# Substitutions in an antibody Fv against a Bacillota VOC domain-containing protein

A leucine set between two prolines marks the loop at the heart of this site on the target, a VOC domain-containing protein from Bacillota. The structures and changes in binding described here were all predicted, not measured.

Target: MKLLHVTIQTSKFEEEIKFYREFVGLNIQNDLRPMGKEIVFLADGEQETYIEIINNPEAFDAGNKYLSIGFKTQDVEAKREEFEKLGFKPTPIISPLPQVKFFFVKDPAGVNVQFM

Starting Fv: VH: QVQLQESGPGLVKPSETLSLTCTVSGGSVGKFLATNGWIRQPPGKGLEWIGSILYTGLTGYNPSLKSRVTISVDTSKNQFSLKMNSMTAADTAVYYCARSEFEMDEDLETDQQLSFQYWGQGTLVTVSS VL: QSALTQPPSVSGAPGQRVAISCTGSSATISPGNLVHWYQQLPRTAPKLLIYGSTNRASGVPDRFSGSQSGTSASLVITGLQPEDEADYFCQSTDSSIDAVVFGTGTKVTVL

The predicted pose of the binder on its target:
Amino acid sequence: MKLLHVTIQTSKFEEEIKFYREFVGLNIQNDLRPMGKEIVFLADGEQETYIEIINNPEAFDAGNKYLSIGFKTQDVEAKREEFEKLGFKPTPIISPLPQVKFFFVKDPAGVNVQFM
Amino acid sequence: QVQLQESGPGLVKPSETLSLTCTVSGGSVGKFLATNGWIRQPPGKGLEWIGSILYTGLTGYNPSLKSRVTISVDTSKNQFSLKMNSMTAADTAVYYCARSEFEMDEDLETDQQLSFQYWGQGTLVTVSS
Amino acid sequence: QSALTQPPSVSGAPGQRVAISCTGSSATISPGNLVHWYQQLPRTAPKLLIYGSTNRASGVPDRFSGSQSGTSASLVITGLQPEDEADYFCQSTDSSIDAVVFGTGTKVTVL
Repeated sequence: MKLLHVTIQTSKFEEEIKFYREFVGLNIQNDLRPMGKEIVFLADGEQETYIEIINNPEAFDAGNKYLSIGFKTQDVEAKREEFEKLGFKPTPIISPLPQVKFFFVKDPAGVNVQFM
Repeated sequence: QVQLQESGPGLVKPSETLSLTCTVSGGSVGKFLATNGWIRQPPGKGLEWIGSILYTGLTGYNPSLKSRVTISVDTSKNQFSLKMNSMTAADTAVYYCARSEFEMDEDLETDQQLSFQYWGQGTLVTVSS
Repeated sequence: QSALTQPPSVSGAPGQRVAISCTGSSATISPGNLVHWYQQLPRTAPKLLIYGSTNRASGVPDRFSGSQSGTSASLVITGLQPEDEADYFCQSTDSSIDAVVFGTGTKVTVL
């Protein structure tokens, strides 16, 4: 079995796409908007797993404190600073072992996103 | 409150393997962001970190000891363990299990990471020929 | 060889101020690499005293304070009391080897 995608339904559709495209650095791989469907798929260069974003004006909160989506970054401290300068509220750097560093930030839909 | 208790033999022969267990009560060994570890203190000397195991099962070890140390967790018994092979007289020490917890929801609590808030009472391990 | 150096001992009379230094390097003490302090009474386990360089652990009197500047940290005890006679250890991480490190330890004697 392979993980195909994670789906986020949100009322903040354009902001959610911008977050994963511009601030996470994923690429739009399939955009169904020209076909009248408010659905966008994004992936990294490997294109093995997708973030599927679906516009849902009735979505109240996609976030859950017990769920997160993790991304790898080359420099965790620099990435945290980038989000802070963009006006997001990233957590402080978390290091539960000396060789492990990460932080969390909420995306526009309220999903916990981890960078490590 | 979380409490830690070491168990295991107090006497080990040279070249043999030390095996210690720490039982966690009042909390889960696998709690999110919890780190459980082992620290030793030779009689009359300072503290030395041996290694730790993260809530995910990932381990970190003191580089000077890494080749002969294994730390593991048994979630069914709410325990974590230390194995240290090739024991010598220089390994005679009080062995402590210790635990570090972190809560993301408190501004000041982020500063607690990698601080050991909970300690066992310690167990003296003597390496005697 | 410890990466964190402390004076072997300090002493003071009751009511006085003592300070314990913890001297490291850019790999062990920095703005992103905080220092914790432990008190160890005779034949007992260490007890967390100060975390994150400046924060008192629960139940620790406010006569204990911590600070950090450059590659060094300091623990200060004001209003020194007989029960403060103990060993004190600083602790941080050594980012060059990804390890938890403890200071060499300081014995505080109350005269």

Numbering runs sequentially along each chain. Antibody residues carry VH or VL, and unprefixed residues belong to the target, whose leucine is L97.

## VH Y55H/G60S/L108K and VL D98N

In CDR-H2, VH Y55 grazed F102, and VH G60 grazed L97 and Q99. VH L108 in CDR-H3 had no stable contact, while VL D98 in CDR-L3 rested against P98 and Q99. The variant outperformed the starting Fv in silico and became the running best.

VH S60 now packed against L97 and hydrogen-bonded to Q99. VL N98 kept the aspartate's partners, and neither VH H55 nor VH K108 engaged steadily. The small serine hydroxyl offered a plausible gain, but no substitution was isolated.

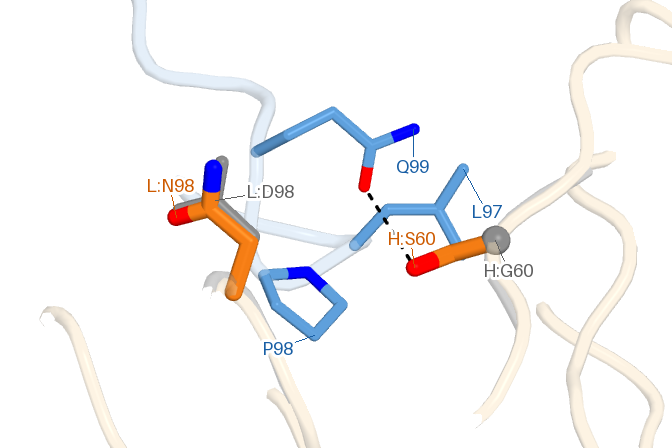
VL D98N and VH G60S are shown near L97, P98 and Q99, with old side chains gray, new ones orange and target residues blue. Each close-up shows one of several predicted models, with close polar atoms joined by dashes; some don't hold up in repeat predictions, and the text doesn't count them.

## VH S52D/L54K/Q113T/L114V

VH S52 in CDR-H2 brushed L97, while VH L54 and VH L114 lay against P96 and L97. VH Q113 hydrogen-bonded to the backbone of I93 and S95 and contacted I94 and S95. This was a far poorer predicted binder and was dropped.

No reliable pose emerged. Placing charges beside a nonpolar loop while shortening CDR-H3 side chains may have undermined the fit.

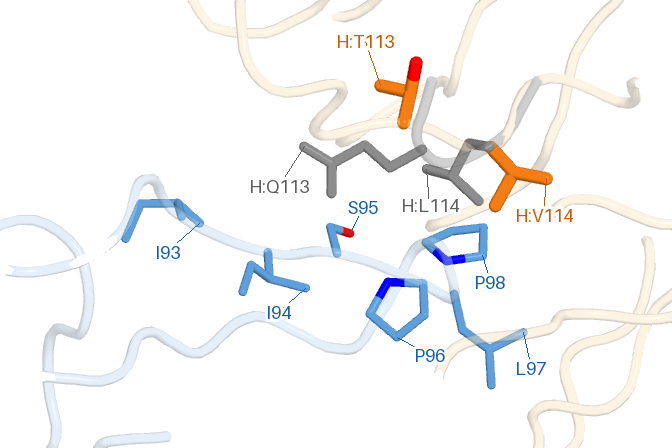
VH L114V/Q113T is overlaid on the earlier pose beside target residues I93 to P98.

## VH T35W/S52Y/M104F and VL T93K

VH T35 in CDR-H1 hydrogen-bonded to the P96 backbone, and VH S52 skimmed L97. VH M104 contacted I94 and F104, and VL T93 met P98. The combination was expected to reduce affinity sharply and was discarded.

The complex could not be modelled with confidence. Every replacement was larger, so crowding was a possible cause.

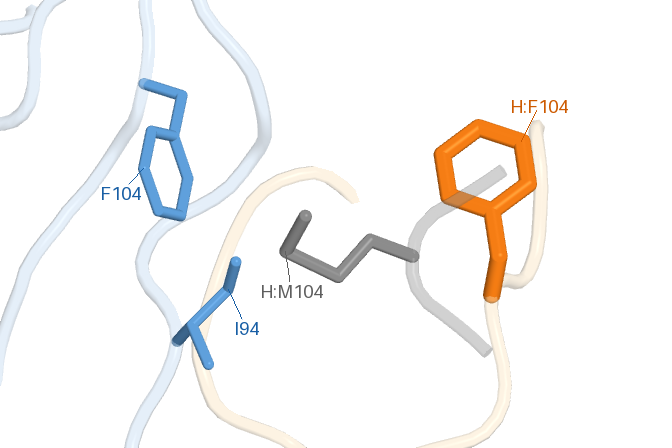
VH M104F is superimposed on the earlier pose near target I94 and F104.

## VH T35K

Lysine alone replaced the threonine that bonded to the P96 backbone. The variant underperformed badly in silico, and the running best stood.

Its placement was uncertain. A long, charged side chain probably could not reproduce the hydroxyl's short-range bond.

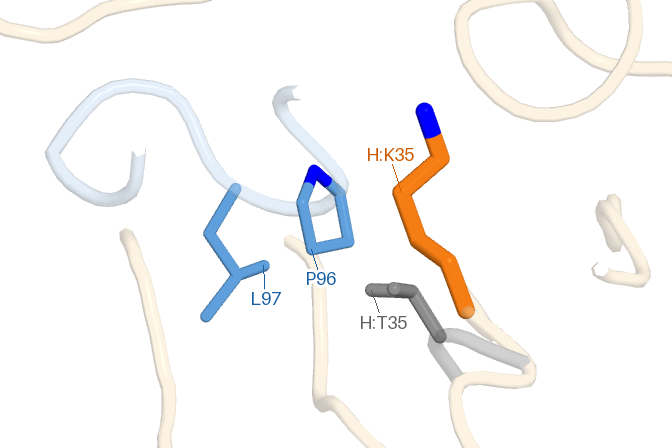
VH T35K appears beside target P96 and L97.

## VH T35I

Isoleucine, branched like threonine but nonpolar, replaced the same partner of the P96 backbone. It made a much poorer predicted binder and was not kept.

VH I35 still touched P96 but could not form the hydrogen bond, suggesting that packing was no substitute for it.

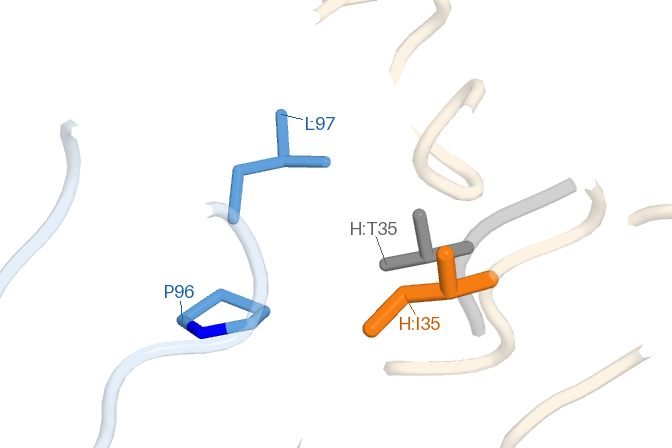
VH T35I is drawn with target P96 and L97.

## VH L58F/L114F

Both leucines, in CDR-H2 and CDR-H3 respectively, leaned on L97, and VH L114 also met P96. The pair was expected to reduce affinity greatly and was set aside.

There was no dependable pose to inspect. Phenylalanine preserves hydrophobicity, so the size or shape of one or both rings was the likelier problem.

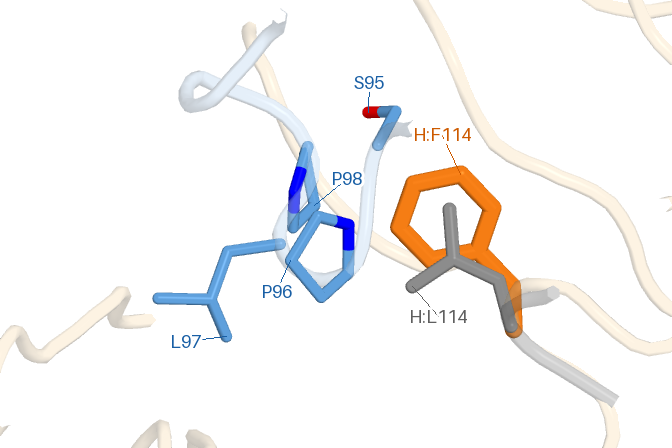
VH L114F is shown alongside target residues S95 to P98.

## VH S52I

Isoleucine replaced a serine that only just reached L97. The variant underperformed in silico, so serine stayed.

VH I52 did pack against L97, which shows that an added contact need not help. The cost may have come from extra bulk or the lost hydroxyl.

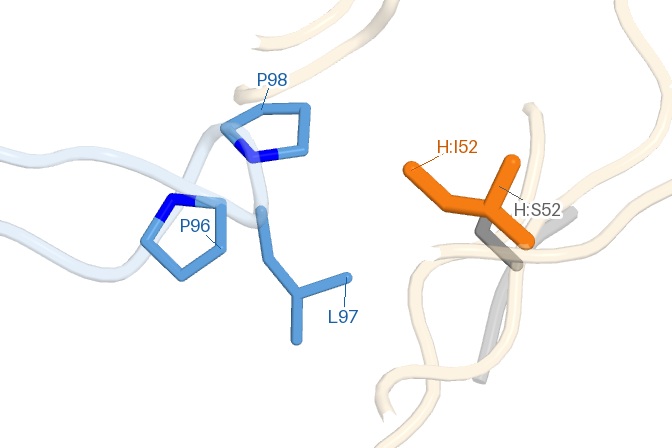
VH S52I appears with target P96, L97 and P98.

## VH S52L/D105E

VH S52 lightly touched L97, and VH D105 in CDR-H3 had no lasting partner. This poorer predicted binder was not carried forward.

VH L52 packed against L97, VH E105 grazed T91 and P92, and VH Q112 gained contact with I94. However, the VH T35 bond to P96, the VH T59 backbone bond to Q99 and the VH L58 contact with L97 disappeared. A larger residue at VH 52 may have displaced the loop from these neighbours.

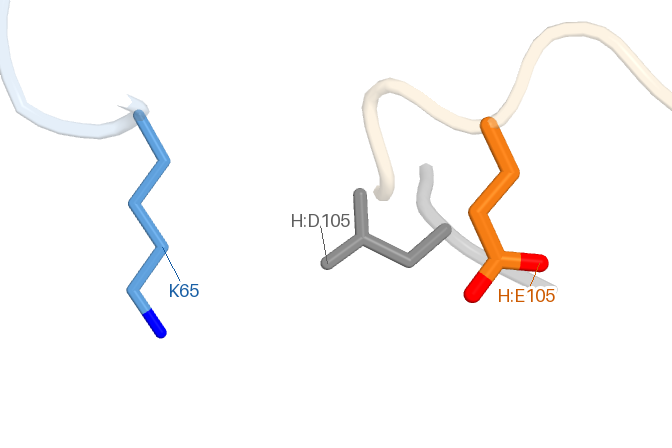
The VH D105E substitution is drawn with target K65.

## VH S60Y

Tyrosine replaced the serine that touched L97 and hydrogen-bonded to Q99. The change was expected to reduce affinity severely and was rejected.

No trustworthy pose resulted. Tyrosine also has a hydroxyl, but carries it on a ring probably too large for this space.

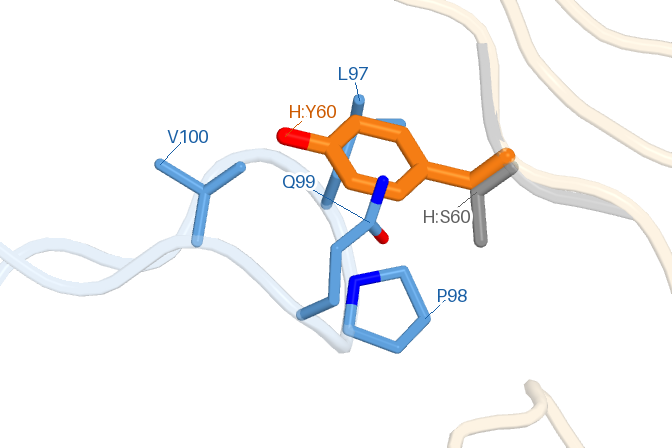
VH S60Y is laid over the earlier pose near target residues L97 to V100.

## VL T93W

This CDR-L3 threonine sat against P98. With tryptophan there, the variant heavily underperformed in silico and was dropped.

VL W93 still contacted P98, but Q99 lost its hydrogen bond with VH S60 and its packing with VL N98. The bulky indole apparently disturbed the adjacent interface.

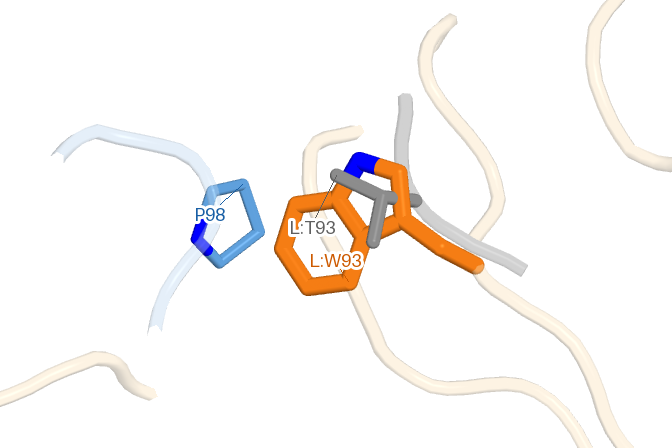
VL T93W is shown next to target P98.

## VH L58M/D105F and VL T93S/A99L

VH L58 contacted L97, and VH D105 lacked a steady partner. VL T93 rested on P98, which VL A99 merely brushed. Predicted affinity was essentially unchanged, and the running best was retained.

VH M58 kept the L97 contact, VH F105 grazed K65, and VL S93 and VL L99 skimmed P98. VL N98 lost its packing with P98 and Q99. Either these changes mattered little or their effects cancelled.

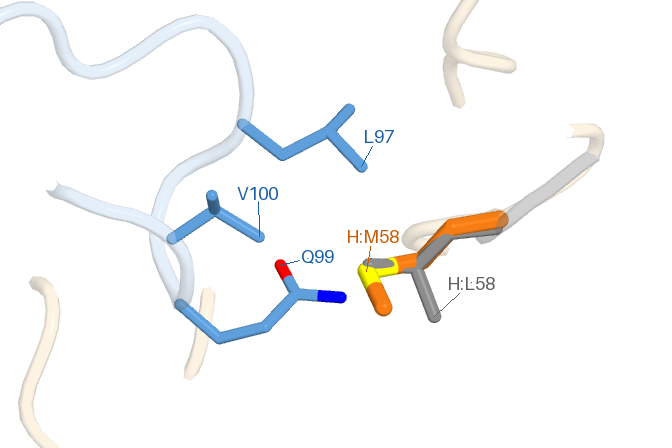
VH L58M appears among target L97, Q99 and V100.

## VH D105E

The aspartate, which had no stable target contact, was lengthened to glutamate with nothing else changed. This was expected to enhance affinity, and the variant became the running best.

VH E105 lightly touched T91 and P92, and VH F102 gained packing with S95. The longer side chain may have helped CDR-H3 settle, though such modest contacts explain little. The result also pointed to VH S52L as the liability in the earlier pair.

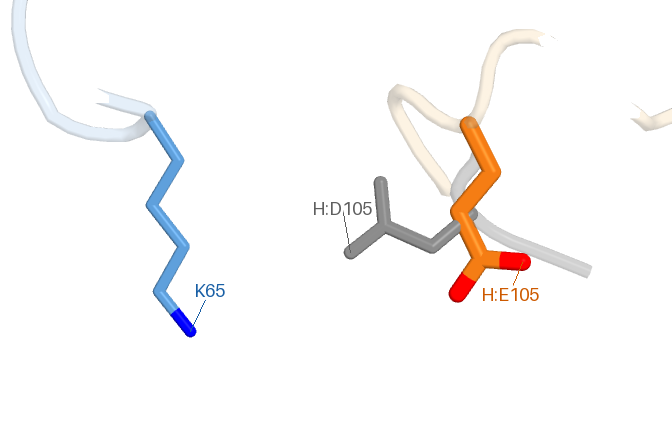
VH D105E is shown with target K65.

## VH T35F/T59Y/S60L/Q112S

VH T35 bonded to the P96 backbone. The VH T59 backbone and VH S60 bonded to Q99, with the serine also touching L97. VH Q112 made main-chain hydrogen bonds with I93 and S95 and lay against I94. The variant was a far poorer predicted binder and was discarded.

The pose shifted. VH F35 met P96 and VH L60 met P96 and L97, both without hydrogen bonds. VH Y59 disengaged, and VH S112 kept only the S95 bond. VH L54 left P96 and L97, VH L58 moved from L97 to F102, and VH F32 and VH L33 reached F104. The new packing seemingly could not replace the polar anchors.

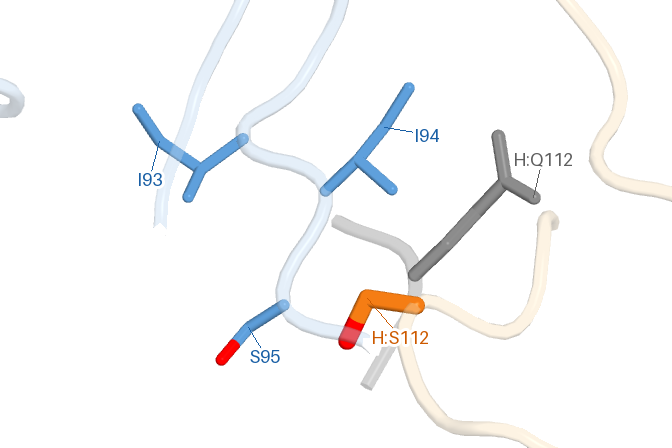
VH Q112S is drawn beside target I93, I94 and S95.

## VH L58M and VL V100D

VH L58 leaned on L97, and VL V100 in CDR-L3 grazed P98. The pair underperformed in silico and was not kept.

VH M58 still met L97, VL D100 remained marginal to P98, and VH S60 gained contact with P98. Since methionine had appeared in a neutral variant, a charge near the nonpolar proline was the likelier cost, although it was not tested alone.

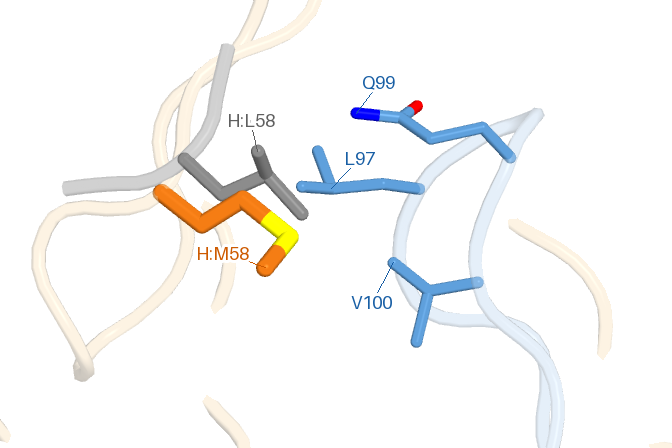
VH L58M is shown near target L97, Q99 and V100.

## VH L54F and VL V100L

VH L54 lay against P96 and L97, while VL V100 scarcely reached P98. The variant was a better predicted binder and became the running best.

VH F54 kept the leucine's partners and added F102, VL L100 packed against P98, and VH L114 picked up contact with P96. Both larger hydrophobic side chains probably filled available space, though their contributions were not separated.

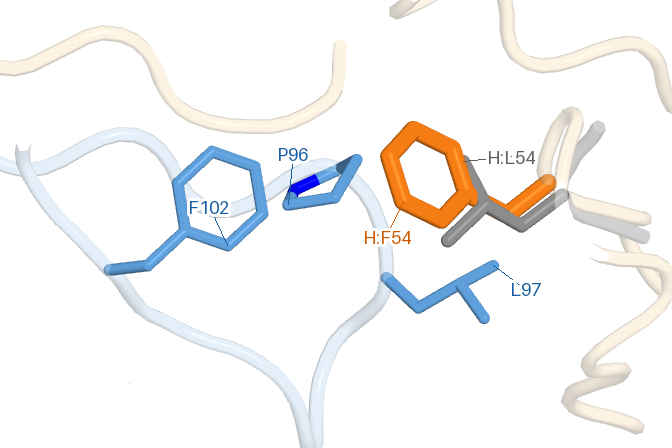
VH L54F appears with target P96, L97 and F102.

## VH L54F/Y55H/G60S/D105E/L108K and VL D98N/V100L

These accumulated substitutions gave the overall best design, a far better predicted binder than the starting Fv, with a confidently modelled interface.

Final Fv: VH: QVQLQESGPGLVKPSETLSLTCTVSGGSVGKFLATNGWIRQPPGKGLEWIGSIFHTGLTSYNPSLKSRVTISVDTSKNQFSLKMNSMTAADTAVYYCARSEFEMEEDKETDQQLSFQYWGQGTLVTVSS VL: QSALTQPPSVSGAPGQRVAISCTGSSATISPGNLVHWYQQLPRTAPKLLIYGSTNRASGVPDRFSGSQSGTSASLVITGLQPEDEADYFCQSTDSSINALVFGTGTKVTVL

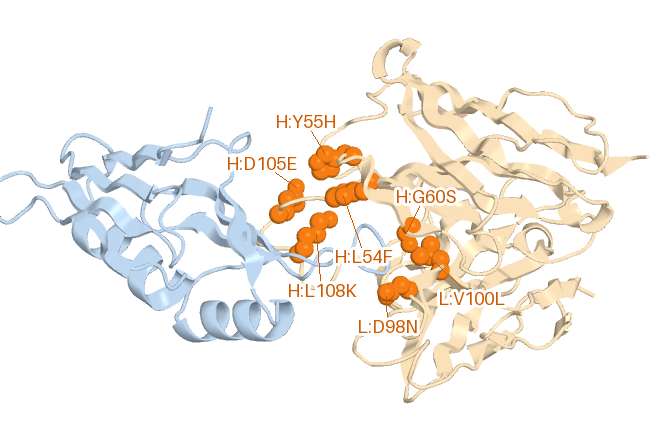
The whole final complex shows the target in pale blue, the Fv in pale orange and the side chains that differ from the start as orange spheres.

## What this target wants from a binder

The predictions favored hydrophobic cover for P96, L97 and P98. In the best design this came from an aromatic ring at VH 54, which joined VH L33 against F102, and from leucines at VH 58, VH 114 and VL 100. Small polar residues suited the positions among them: VH T35 bonding to the P96 backbone, VH S60 joining the VH T59 backbone in bonding to Q99, and VH S52 and VL T93 flanking the loop.

CDR-H3 held the preceding stretch. VH D111, VH Q112 and VH L114 hydrogen-bonded to the backbone at I93 or S95, while the nonpolar VH F102 covered I94 to P96 and VH M104 met F104 and N112. At the periphery, glutamate was preferred to aspartate at VH 105.

The predictions disfavored replacing VH T35 and adding bulk at VH 52, VH 60 or VL 93. Less directly, they argued against new charges beside the proline-rich loop. Added packing tended to be favored only when the existing hydrogen bonds survived.